Mutating a minibinder against a mobile element protein from Bacilli

The target, a mobile element protein from Bacilli or possibly one domain of it: MIKQLTDQSGILLTDITYIPLNHTWCYLASVYNPVTRRVIAYQLNTQMTKELATNVITQVMAQAVKPQIIHSDMGSQYTSDLFKNTLSKYGIKHSYSRKGQPGDNARIESFHSILKREYVNFQDFKTIHEAIAGIDNYIRWYNSDRISLVA

The starting minibinder, 66 residues long: QIRRRPGESDDEFVERAARRQLRKKRRFINENVIKPGKAKLTPAEIEAAFAEIYQANLREARGRLQ

Predicted structure:
Amino acid sequence: MIKQLTDQSGILLTDITYIPLNHTWCYLASVYNPVTRRVIAYQLNTQMTKELATNVITQVMAQAVKPQIIHSDMGSQYTSDLFKNTLSKYGIKHSYSRKGQPGDNARIESFHSILKREYVNFQDFKTIHEAIAGIDNYIRWYNSDRISLVA
Amino acid sequence: QIRRRPGESDDEFVERAARRQLRKKRRFINENVIKPGKAKLTPAEIEAAFAEIYQANLREARGRLQ
């Protein structure tokens, strides 16, 4: 049995993506475990705020397992004092992506691409409640659907 | 989990895995997301979307095999 990634990192990835909603956008913040390939926390909001970025961290901390590192890009929501202070409060180290650097951070970008290709692009969400319900249903399915190749 | 069969080449294994994953994703979408009369996409656009999903499944399976 061969591990795909080292288990010693204790790293989770976080990012925000845009989801079409009627004639506008809503925003999905996600926290992703690149080792297990599971979505750990997520939240939709009609506004992209620093609170959206921190609320998903609070969701993670309500679970039994505390990450050692949260990794993000350098977006203003992740360089904000609110986000930095939230991670410091929980004793979590913060890691940032840099341009053109391959790595585990690509896995949350890939998850957001998969979500759009496999689900969002088939939808015409008219209300935030439809988007929340639909994405919740998709993520539950996504987390249960883990293909593993055994050579 | 999907296991390589005796004598199955890398390409055969990857293709079988990609087709299995496509069947699961198509079932989920057909049963839970696409609704008659409210679909965003035409039937032709839906089939094109599944073709893209299949190609993405192939790339993923190849990457995992390496």
């Amino acid at each position: 049995m061969i591990k795909q990634l080292t288990d010693q990192s204790g790293i989770l990835l976080t990012d925000i993506t845009y989801i079409p909603l009627n004639h506008t956008w809503c925003y999905l913040a996600s926290v992703y475990n690149p080792v297990t390939r599971r979505v750990i926390a997520y939240q939709l909001n009609t506004q992209m705020t620093k609170e959206l970025a921190t609320n998903v961290i609070t969701q993670v901390m309500a679970q039994a397992v505390k990450p050692q590192i949260i990794h993000s890009d350098m977006g203003s929501q992740y360089t904000s004092d609110l986000f930095k202070n939230t991670l410091s409060k929980y004793g979590i180290k913060h890691s940032y992506s840099r341009k053109g650097q391959p790595g585990d951070n690509a896995r949350i970008e890939s998850f957001h691409s998969i979500l759009k290709r496999e689900y969002v692009n088939f939808q015409d969400f008219k209300t935030i409640h439809e988007a929340i319900a639909g994405i919740d249903n998709y993520i539950r399915w996504y987390n249960s659907d883990r293909i593993s190749l055994v050579a | 989990q999907i296991r390589r069969r005796p004598g199955e080449s890398d390409d055969e294994f990857v293709e079988r895995a990609a087709r299995r994953q496509l069947r699961k994703k198509r079932r989920f979408i057909n049963e839970n997301v696409i609704k008659p009369g409210k679909a965003k996409l035409t039937p032709a656009e839906i089939e094109a979307a599944f073709a893209e999903i299949y190609q993405a499944n192939l790339r993923e399976a190849r990457g995992r095999l390496q």

The site on the target combines a helical surface, bearing Glu118, Tyr119, Phe122, Asn137, Tyr138 and Trp141, with loops around Gln123 and from Arg146 to Val150. The binder meets it with two helices, the loop connecting them and an N-terminal loop. All mutations are in the binder, and residues numbered above 100 always belong to the target.

Each step mutates the reference, meaning the best design so far, and is compared with it. However plausible they seem, the structures and binding effects are computed predictions, not measurements.

1. What do tyrosines in place of Lys25 and Phe28 do to the strength of the complex? Nothing notable is predicted, and the reference stays. In the first helix, Tyr25 still lies against Glu118 and Trp141 but trades the lysine's salt bridge to Glu118 for a hydrogen bond to that residue's backbone. Tyr28 adds a hydrogen bond to Asn137. Losses elsewhere, including the salt bridge from binder Lys24 to Asp145, may offset the gains.

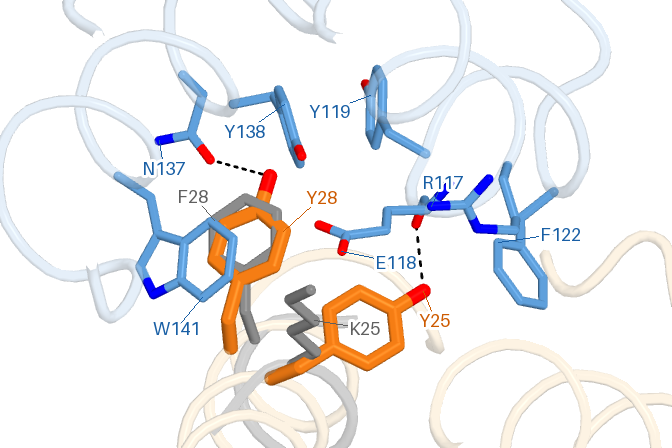
Tyrosines in place of Lys25 and Phe28 near Glu118, Asn137 and Trp141, with old side chains gray, new ones orange and target residues blue. Here and below, any dashes link polar atoms that lie close in one sampled model; a bond that most other predictions lack is treated as absent in the text.

2. Does the binder gain or lose affinity with asparagine in place of Gln21? It is predicted to lose a great deal. From the first helix, Gln21 hydrogen-bonds to Asp145 and rests on Ile147. The variant cannot be placed reliably, but an amide one carbon shorter probably fails to reach these partners.

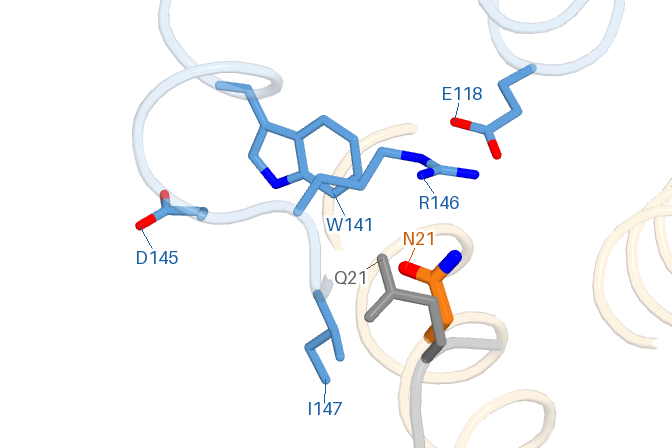
Asparagine in place of Gln21, near Asp145, Arg146 and Ile147.

3. Would glutamate in place of Lys25 and leucine in place of Lys40 hurt the binder's grip? Yes, predicted binding weakens sharply, and no dependable pose emerges. Lys25 pairs with Glu118, so a glutamate there probably turns attraction into repulsion. Lys40 touches Gln123 from the connecting loop, and its replacement may share the blame.

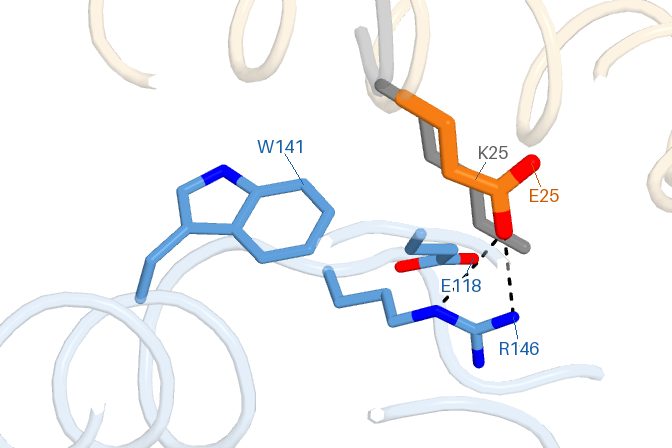
Glutamate in place of Lys25, near Glu118, Trp141 and Arg146.

4. Suppose leucine stands in place of Phe13 and proline in place of Ile29. Is this a poorer binder? Yes, a far poorer one by prediction, with an uncertain pose. In the reference's first helix, Phe13 covers Leu149 and Val150, while Ile29 meets Glu118 and Phe122. Proline may distort the helix and leucine may cover less surface, but their effects cannot be separated.

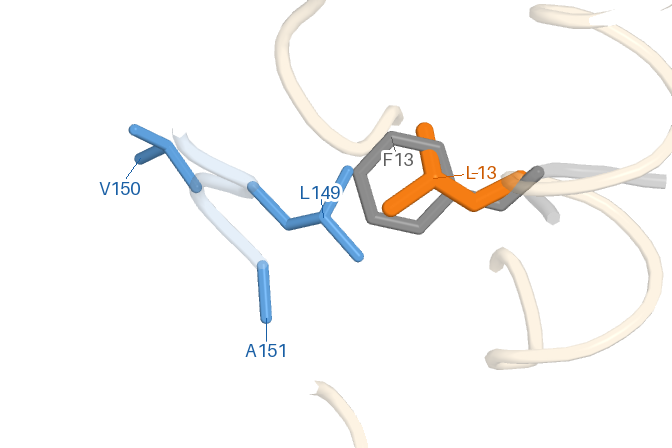
Leucine in place of Phe13, near Leu149 and Val150, with the variant laid onto the earlier pose.

5. How does a variant with valine in place of Ile29 and histidine in place of Asn32 compare with the reference? Its predicted affinity falls far short, and its placement is unresolved. Both positions lie in the first helix. Valine may reach Glu118 and Phe122 less well, or histidine may fit badly where Asn32 only grazes Asn137.

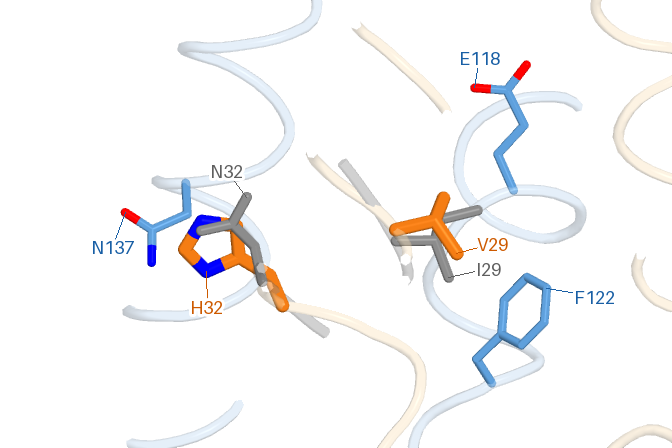
Valine in place of Ile29 and histidine in place of Asn32, near Glu118, Phe122 and Asn137.

6. Does valine in place of Gln1 bring about stronger binding? No, computed binding is about level, and the reference is kept. Either residue leans on Val150 from the tip of the N-terminal loop, suggesting that this contact asks little of the side chain.

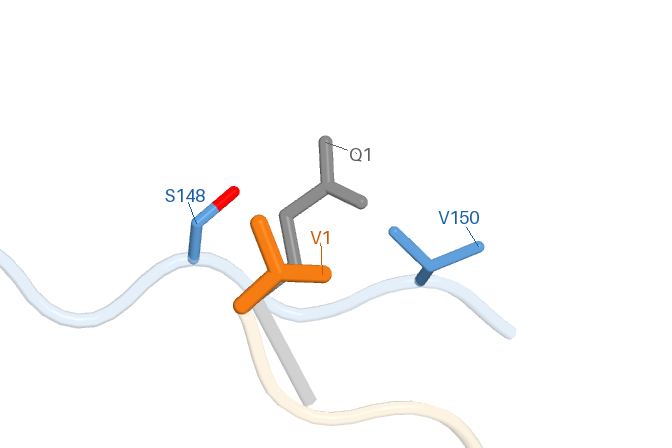
Valine in place of Gln1, near Ser148 and Val150.

7. What do valine in place of Ile34 and serine in place of Ala39 do to the complex? They are predicted to strengthen it, and both enter the reference. At the end of the first helix, Ile34 rests on Phe122, whereas Val34 meets Phe125 and Glu130 and hydrogen-bonds through its backbone to Gln123. In the connecting loop, Ser39 brushes Phe122, where alanine has no lasting contact. Binder Asn32 also gains a backbone hydrogen bond to Tyr119. The region seems to settle differently, though neither mutation can be credited alone.

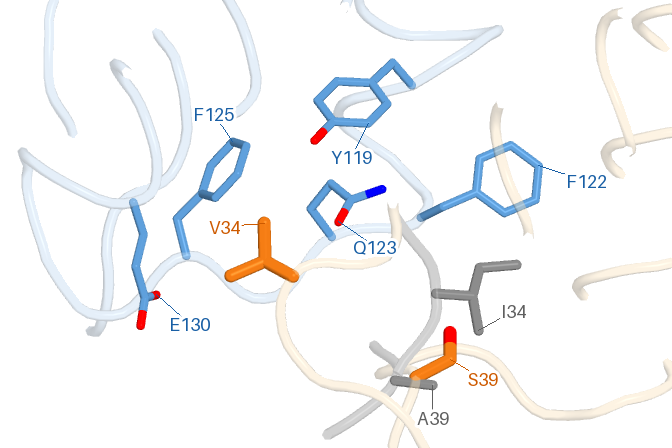
Valine in place of Ile34 and serine in place of Ala39, near Phe122, Gln123 and Phe125, with the old binder laid onto the new pose.

8. Is affinity gained or lost with asparagine in place of Val34 and tyrosine in place of Ala56? A large loss is predicted. Asn34 keeps none of valine's contacts, perhaps because a polar amide suits Phe125 poorly. In the second helix, Ala56 only skims Arg117, while Tyr56 reaches Ile114. Its bulk might shift the binder, whose Phe50 leaves Phe122.

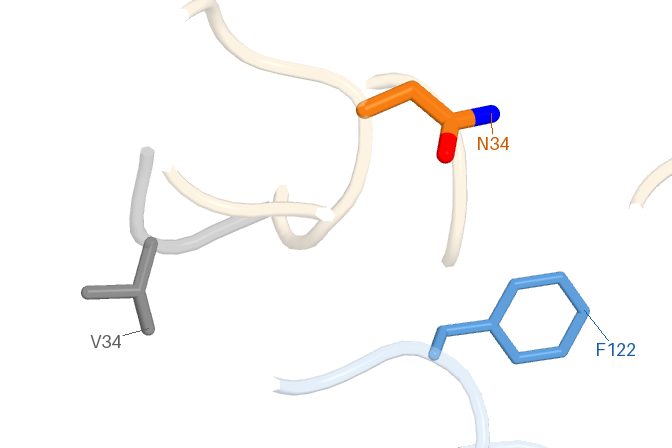
Asparagine in place of Val34, shown with Phe122, with the old binder laid onto the new pose.

9. Would aspartate in place of Asn32 and glutamine in place of Lys35 loosen the binder's hold? Yes, modelled binding is far weaker. Asp32 loses asparagine's hydrogen bonds to Tyr119 and Asn137, and in the connecting loop Gln35 gives up the contact with Lys126. Either loss could matter.

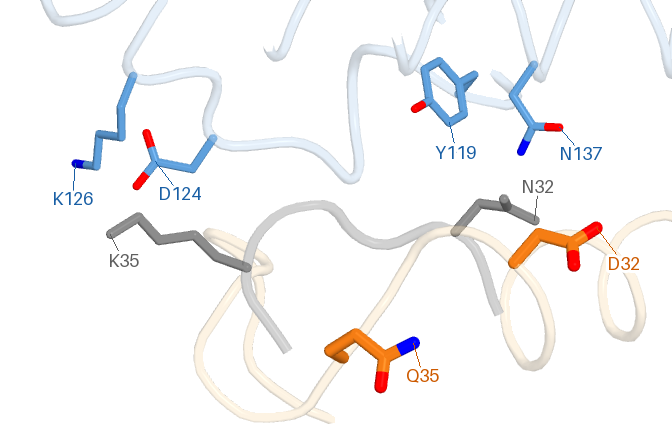
Aspartate in place of Asn32 and glutamine in place of Lys35, near Tyr119, Lys126 and Asn137.

10. Suppose the only mutation is aspartate in place of Asn32. Does the binder become poorer? Yes, much poorer in the prediction, so this mutation suffices without the one at Lys35. The same hydrogen bonds disappear. Aspartate has asparagine's shape, but its side chain is charged and cannot donate a hydrogen bond, so the spot beside Asn137 probably prefers a neutral donor.

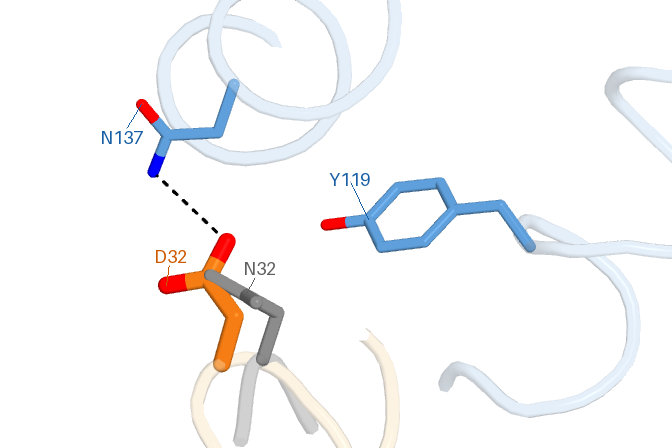
Aspartate in place of Asn32, near Tyr119 and Asn137.

11. How does affinity compare with the reference given leucine in place of Lys40 and isoleucine in place of Phe50? It is computed to fall far short, with no trustworthy pose. In the reference, Lys40 touches Asn121 and hydrogen-bonds to the backbone of Gln123, while Phe50 meets Phe122 from the second helix. Losing that aromatic pairing is one plausible cause.

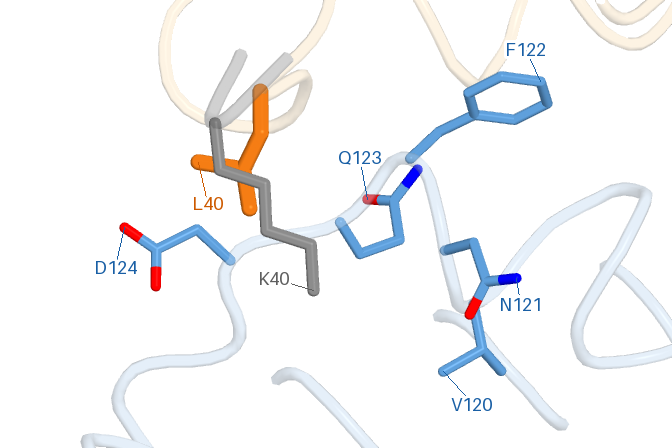
Leucine in place of Lys40, near Asn121, Phe122 and Gln123.

12. Does valine in place of Phe50 produce stronger binding? No, predicted binding weakens greatly, and the binder finds no convincing position. A small branched side chain presumably cannot replace the broad ring against Phe122, which also fits the isoleucine result in step 11.

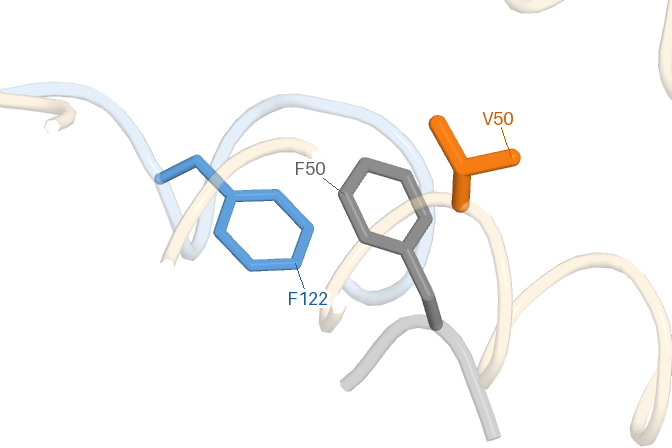
Valine in place of Phe50, beside Phe122.

13. What do histidine in place of Lys35 and glutamine in place of Lys40 do to binding strength? The prediction shows little change, and neither is adopted. His35 preserves the contact with Lys126, while Gln40 lets go of Asn121 and Gln123. Those contacts of Lys40 therefore appear dispensable, at least in this combination.

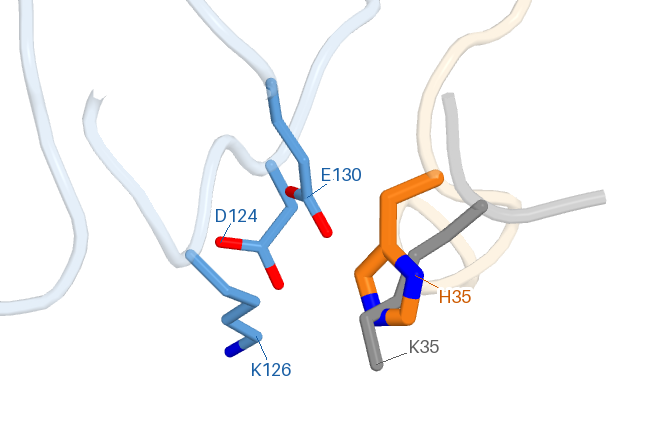
Histidine in place of Lys35, near Asp124, Lys126 and Glu130.

14. Does affinity rise or fall with glutamine in place of Lys40 and alanine in place of Leu41? It is predicted to fall steeply, leaving the pose in doubt. Since Gln40 is tolerated in step 13, suspicion falls on its loop neighbor. Leu41 lies against Phe122, and alanine offers much less nonpolar surface to cover that ring.

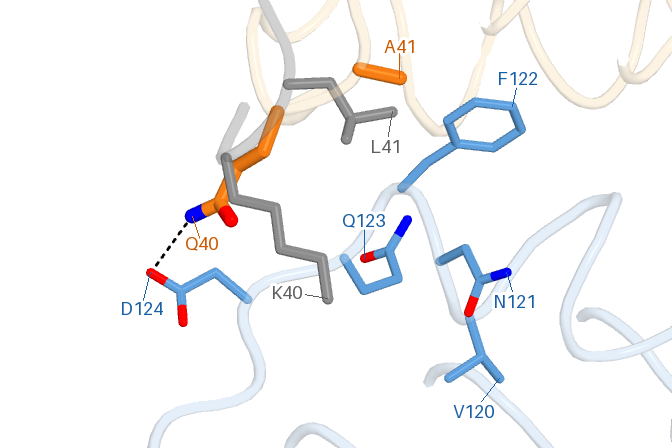
Glutamine in place of Lys40 and alanine in place of Leu41, near Asn121, Phe122 and Gln123.

15. Would tyrosines in place of Lys25 and Phe28 hurt the current reference's grip? No, they are predicted to improve it, and both are carried forward. Tyr25 again exchanges the salt bridge for a hydrogen bond to the backbone of Glu118. Tyr28 keeps the aromatic packing and hydrogen-bonds to Asn137 and, unlike in step 1, to the backbone of Tyr138. The pair is neutral in that step, so Val34 and Ser39 may seat the helix where the hydroxyls are more useful.

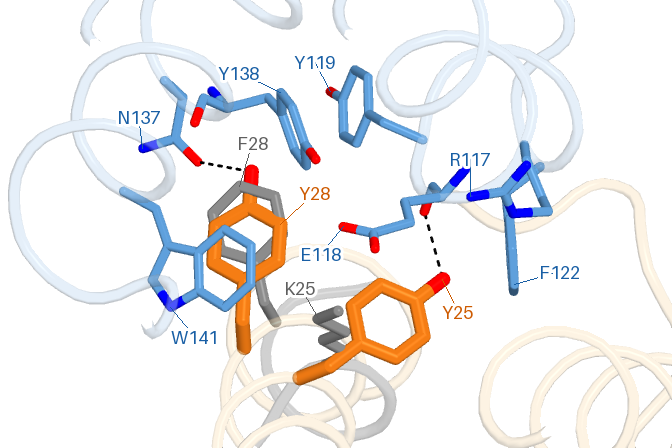
Tyrosines in place of Lys25 and Phe28, near Glu118, Asn137, Tyr138 and Trp141.

16. Suppose valine stands in place of Ile29 and arginine in place of Ala56. Is binding poorer? Yes, it is predicted to be. Val29 rests on Phe122, which Ile29 by now only grazes. Arg56 touches Arg117 as alanine does, but brings like charges together. That repulsion, along with the hydrogen bonds lost by binder Tyr28, may outweigh a new salt bridge from binder Glu60 to Arg117.

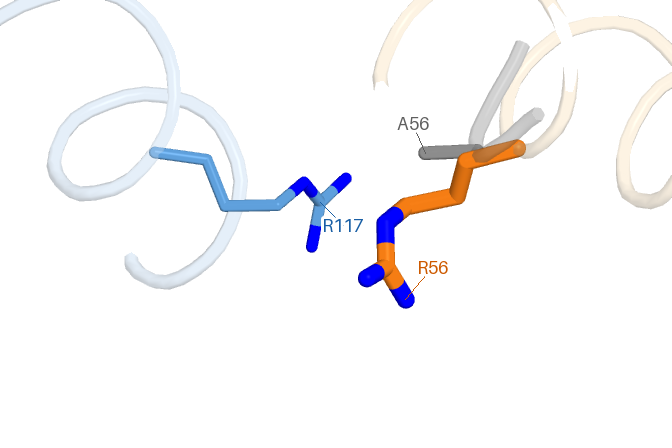
Arginine in place of Ala56, beside Arg117.

17. How does the binder compare with the reference when it has serine in place of Arg20 and isoleucine in place of Tyr25? Its computed affinity falls short. In the first helix, the short Ser20 hardly reaches Ile147, on which arginine rests. Ile25 still touches Glu118 and Trp141 but has no hydroxyl to bond to the Glu118 backbone. Binder Ile2 also loses its backbone hydrogen bonds to Ser148 and Val150, so the cost may be spread out.

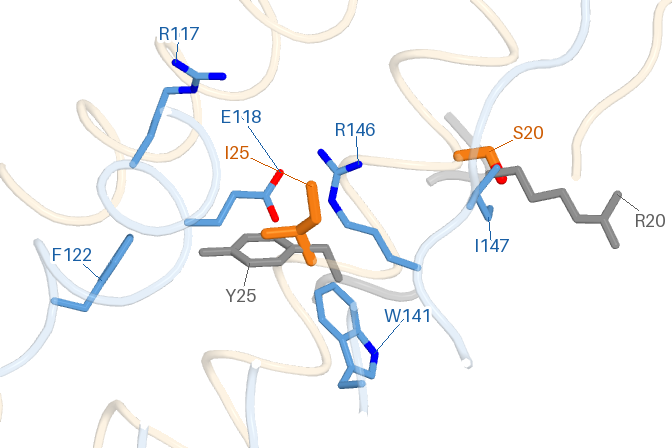
Serine in place of Arg20 and isoleucine in place of Tyr25, near Glu118, Trp141 and Ile147.

18. Does methionine in place of Asn57 bring about stronger binding? Yes, stronger binding is predicted, and the variant becomes the reference. In the second helix, Asn57 hydrogen-bonds to Arg146, whereas Met57 only brushes Glu118 and Arg146, which does not explain the gain. The effect may be indirect, since binder Ile53 now meets Phe122 and binder Lys24 bonds to the backbone of Asp145. Methionine also generally favors a helix more than asparagine does.

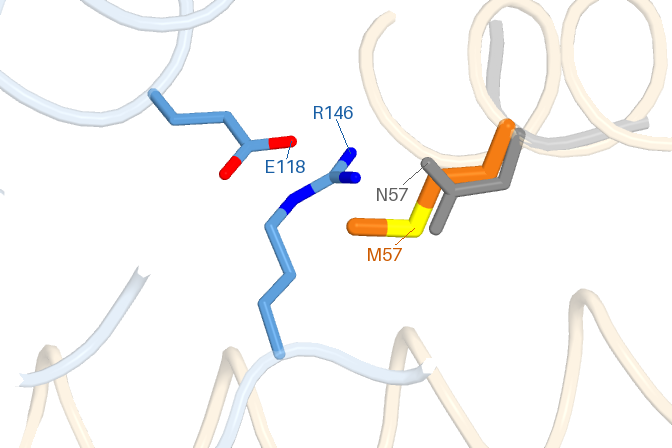
Methionine in place of Asn57, near Glu118 and Arg146.

19. What do glycine in place of Tyr25 and lysine in place of Glu60 do to the complex? They are predicted to weaken it severely, and no reliable arrangement remains. Glycine removes the ring lying against Glu118 and Trp141 and may loosen the first helix. In the second helix, lysine reverses the charge that pairs with Arg146. Either could account for the loss.

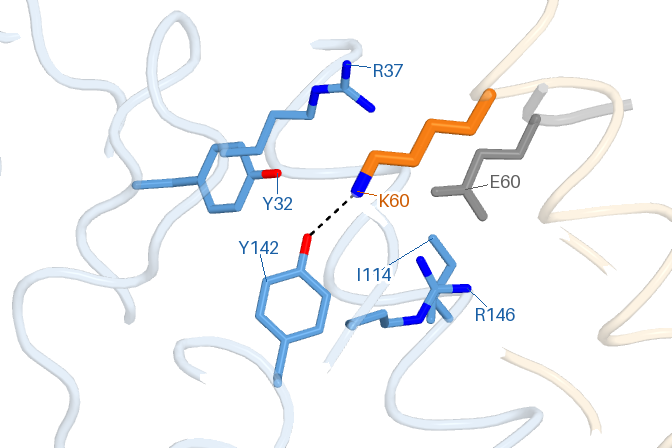
Lysine in place of Glu60, near the target's Arg37, Tyr142 and Arg146.

The best design is that of step 18, which carries Tyr25, Tyr28, Val34, Ser39 and Met57. Its interface is modelled with confidence, and it is predicted to bind far better than the starting binder.

Its sequence: QIRRRPGESDDEFVERAARRQLRKYRRYINENVVKPGKSKLTPAEIEAAFAEIYQAMLREARGRLQ

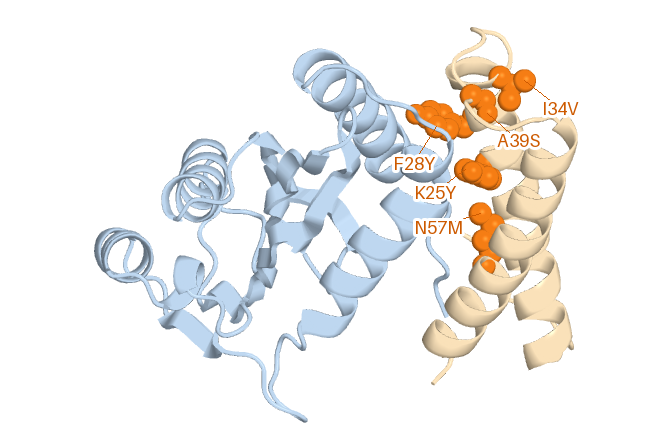
The final complex, with the target pale blue, the binder pale orange and side chains that differ from the start as orange spheres.

For this target, the predictions favor a binder that surrounds Phe122 with sizable nonpolar side chains, notably Phe50 and probably Leu41, supported by Ile29 and Ile53. They favor tyrosines at binder positions 25 and 28, with rings against Trp141 and hydrogen bonds to Asn137 and the target's backbone, although that advantage appears only once Val34 and Ser39 are present. Methionine is preferred to asparagine at 57, for reasons the contacts leave unclear.

Along the target's loop from Arg146 to Val150, the favored binder keeps the reach of glutamine at 21, the backbone pairing of Ile2, the ring of Phe13 and an acidic Glu60 beside Arg146. Positions 1, 35 and 40 appear to allow some variation.

The predictions argue most directly against shortening Gln21, shrinking Phe50 or putting aspartate in place of Asn32. Less certainly, because the mutations come in pairs, they discourage proline or glycine in the first helix, a polar residue at 34, an acid facing Glu118, and positive charges facing Arg117 or Arg146.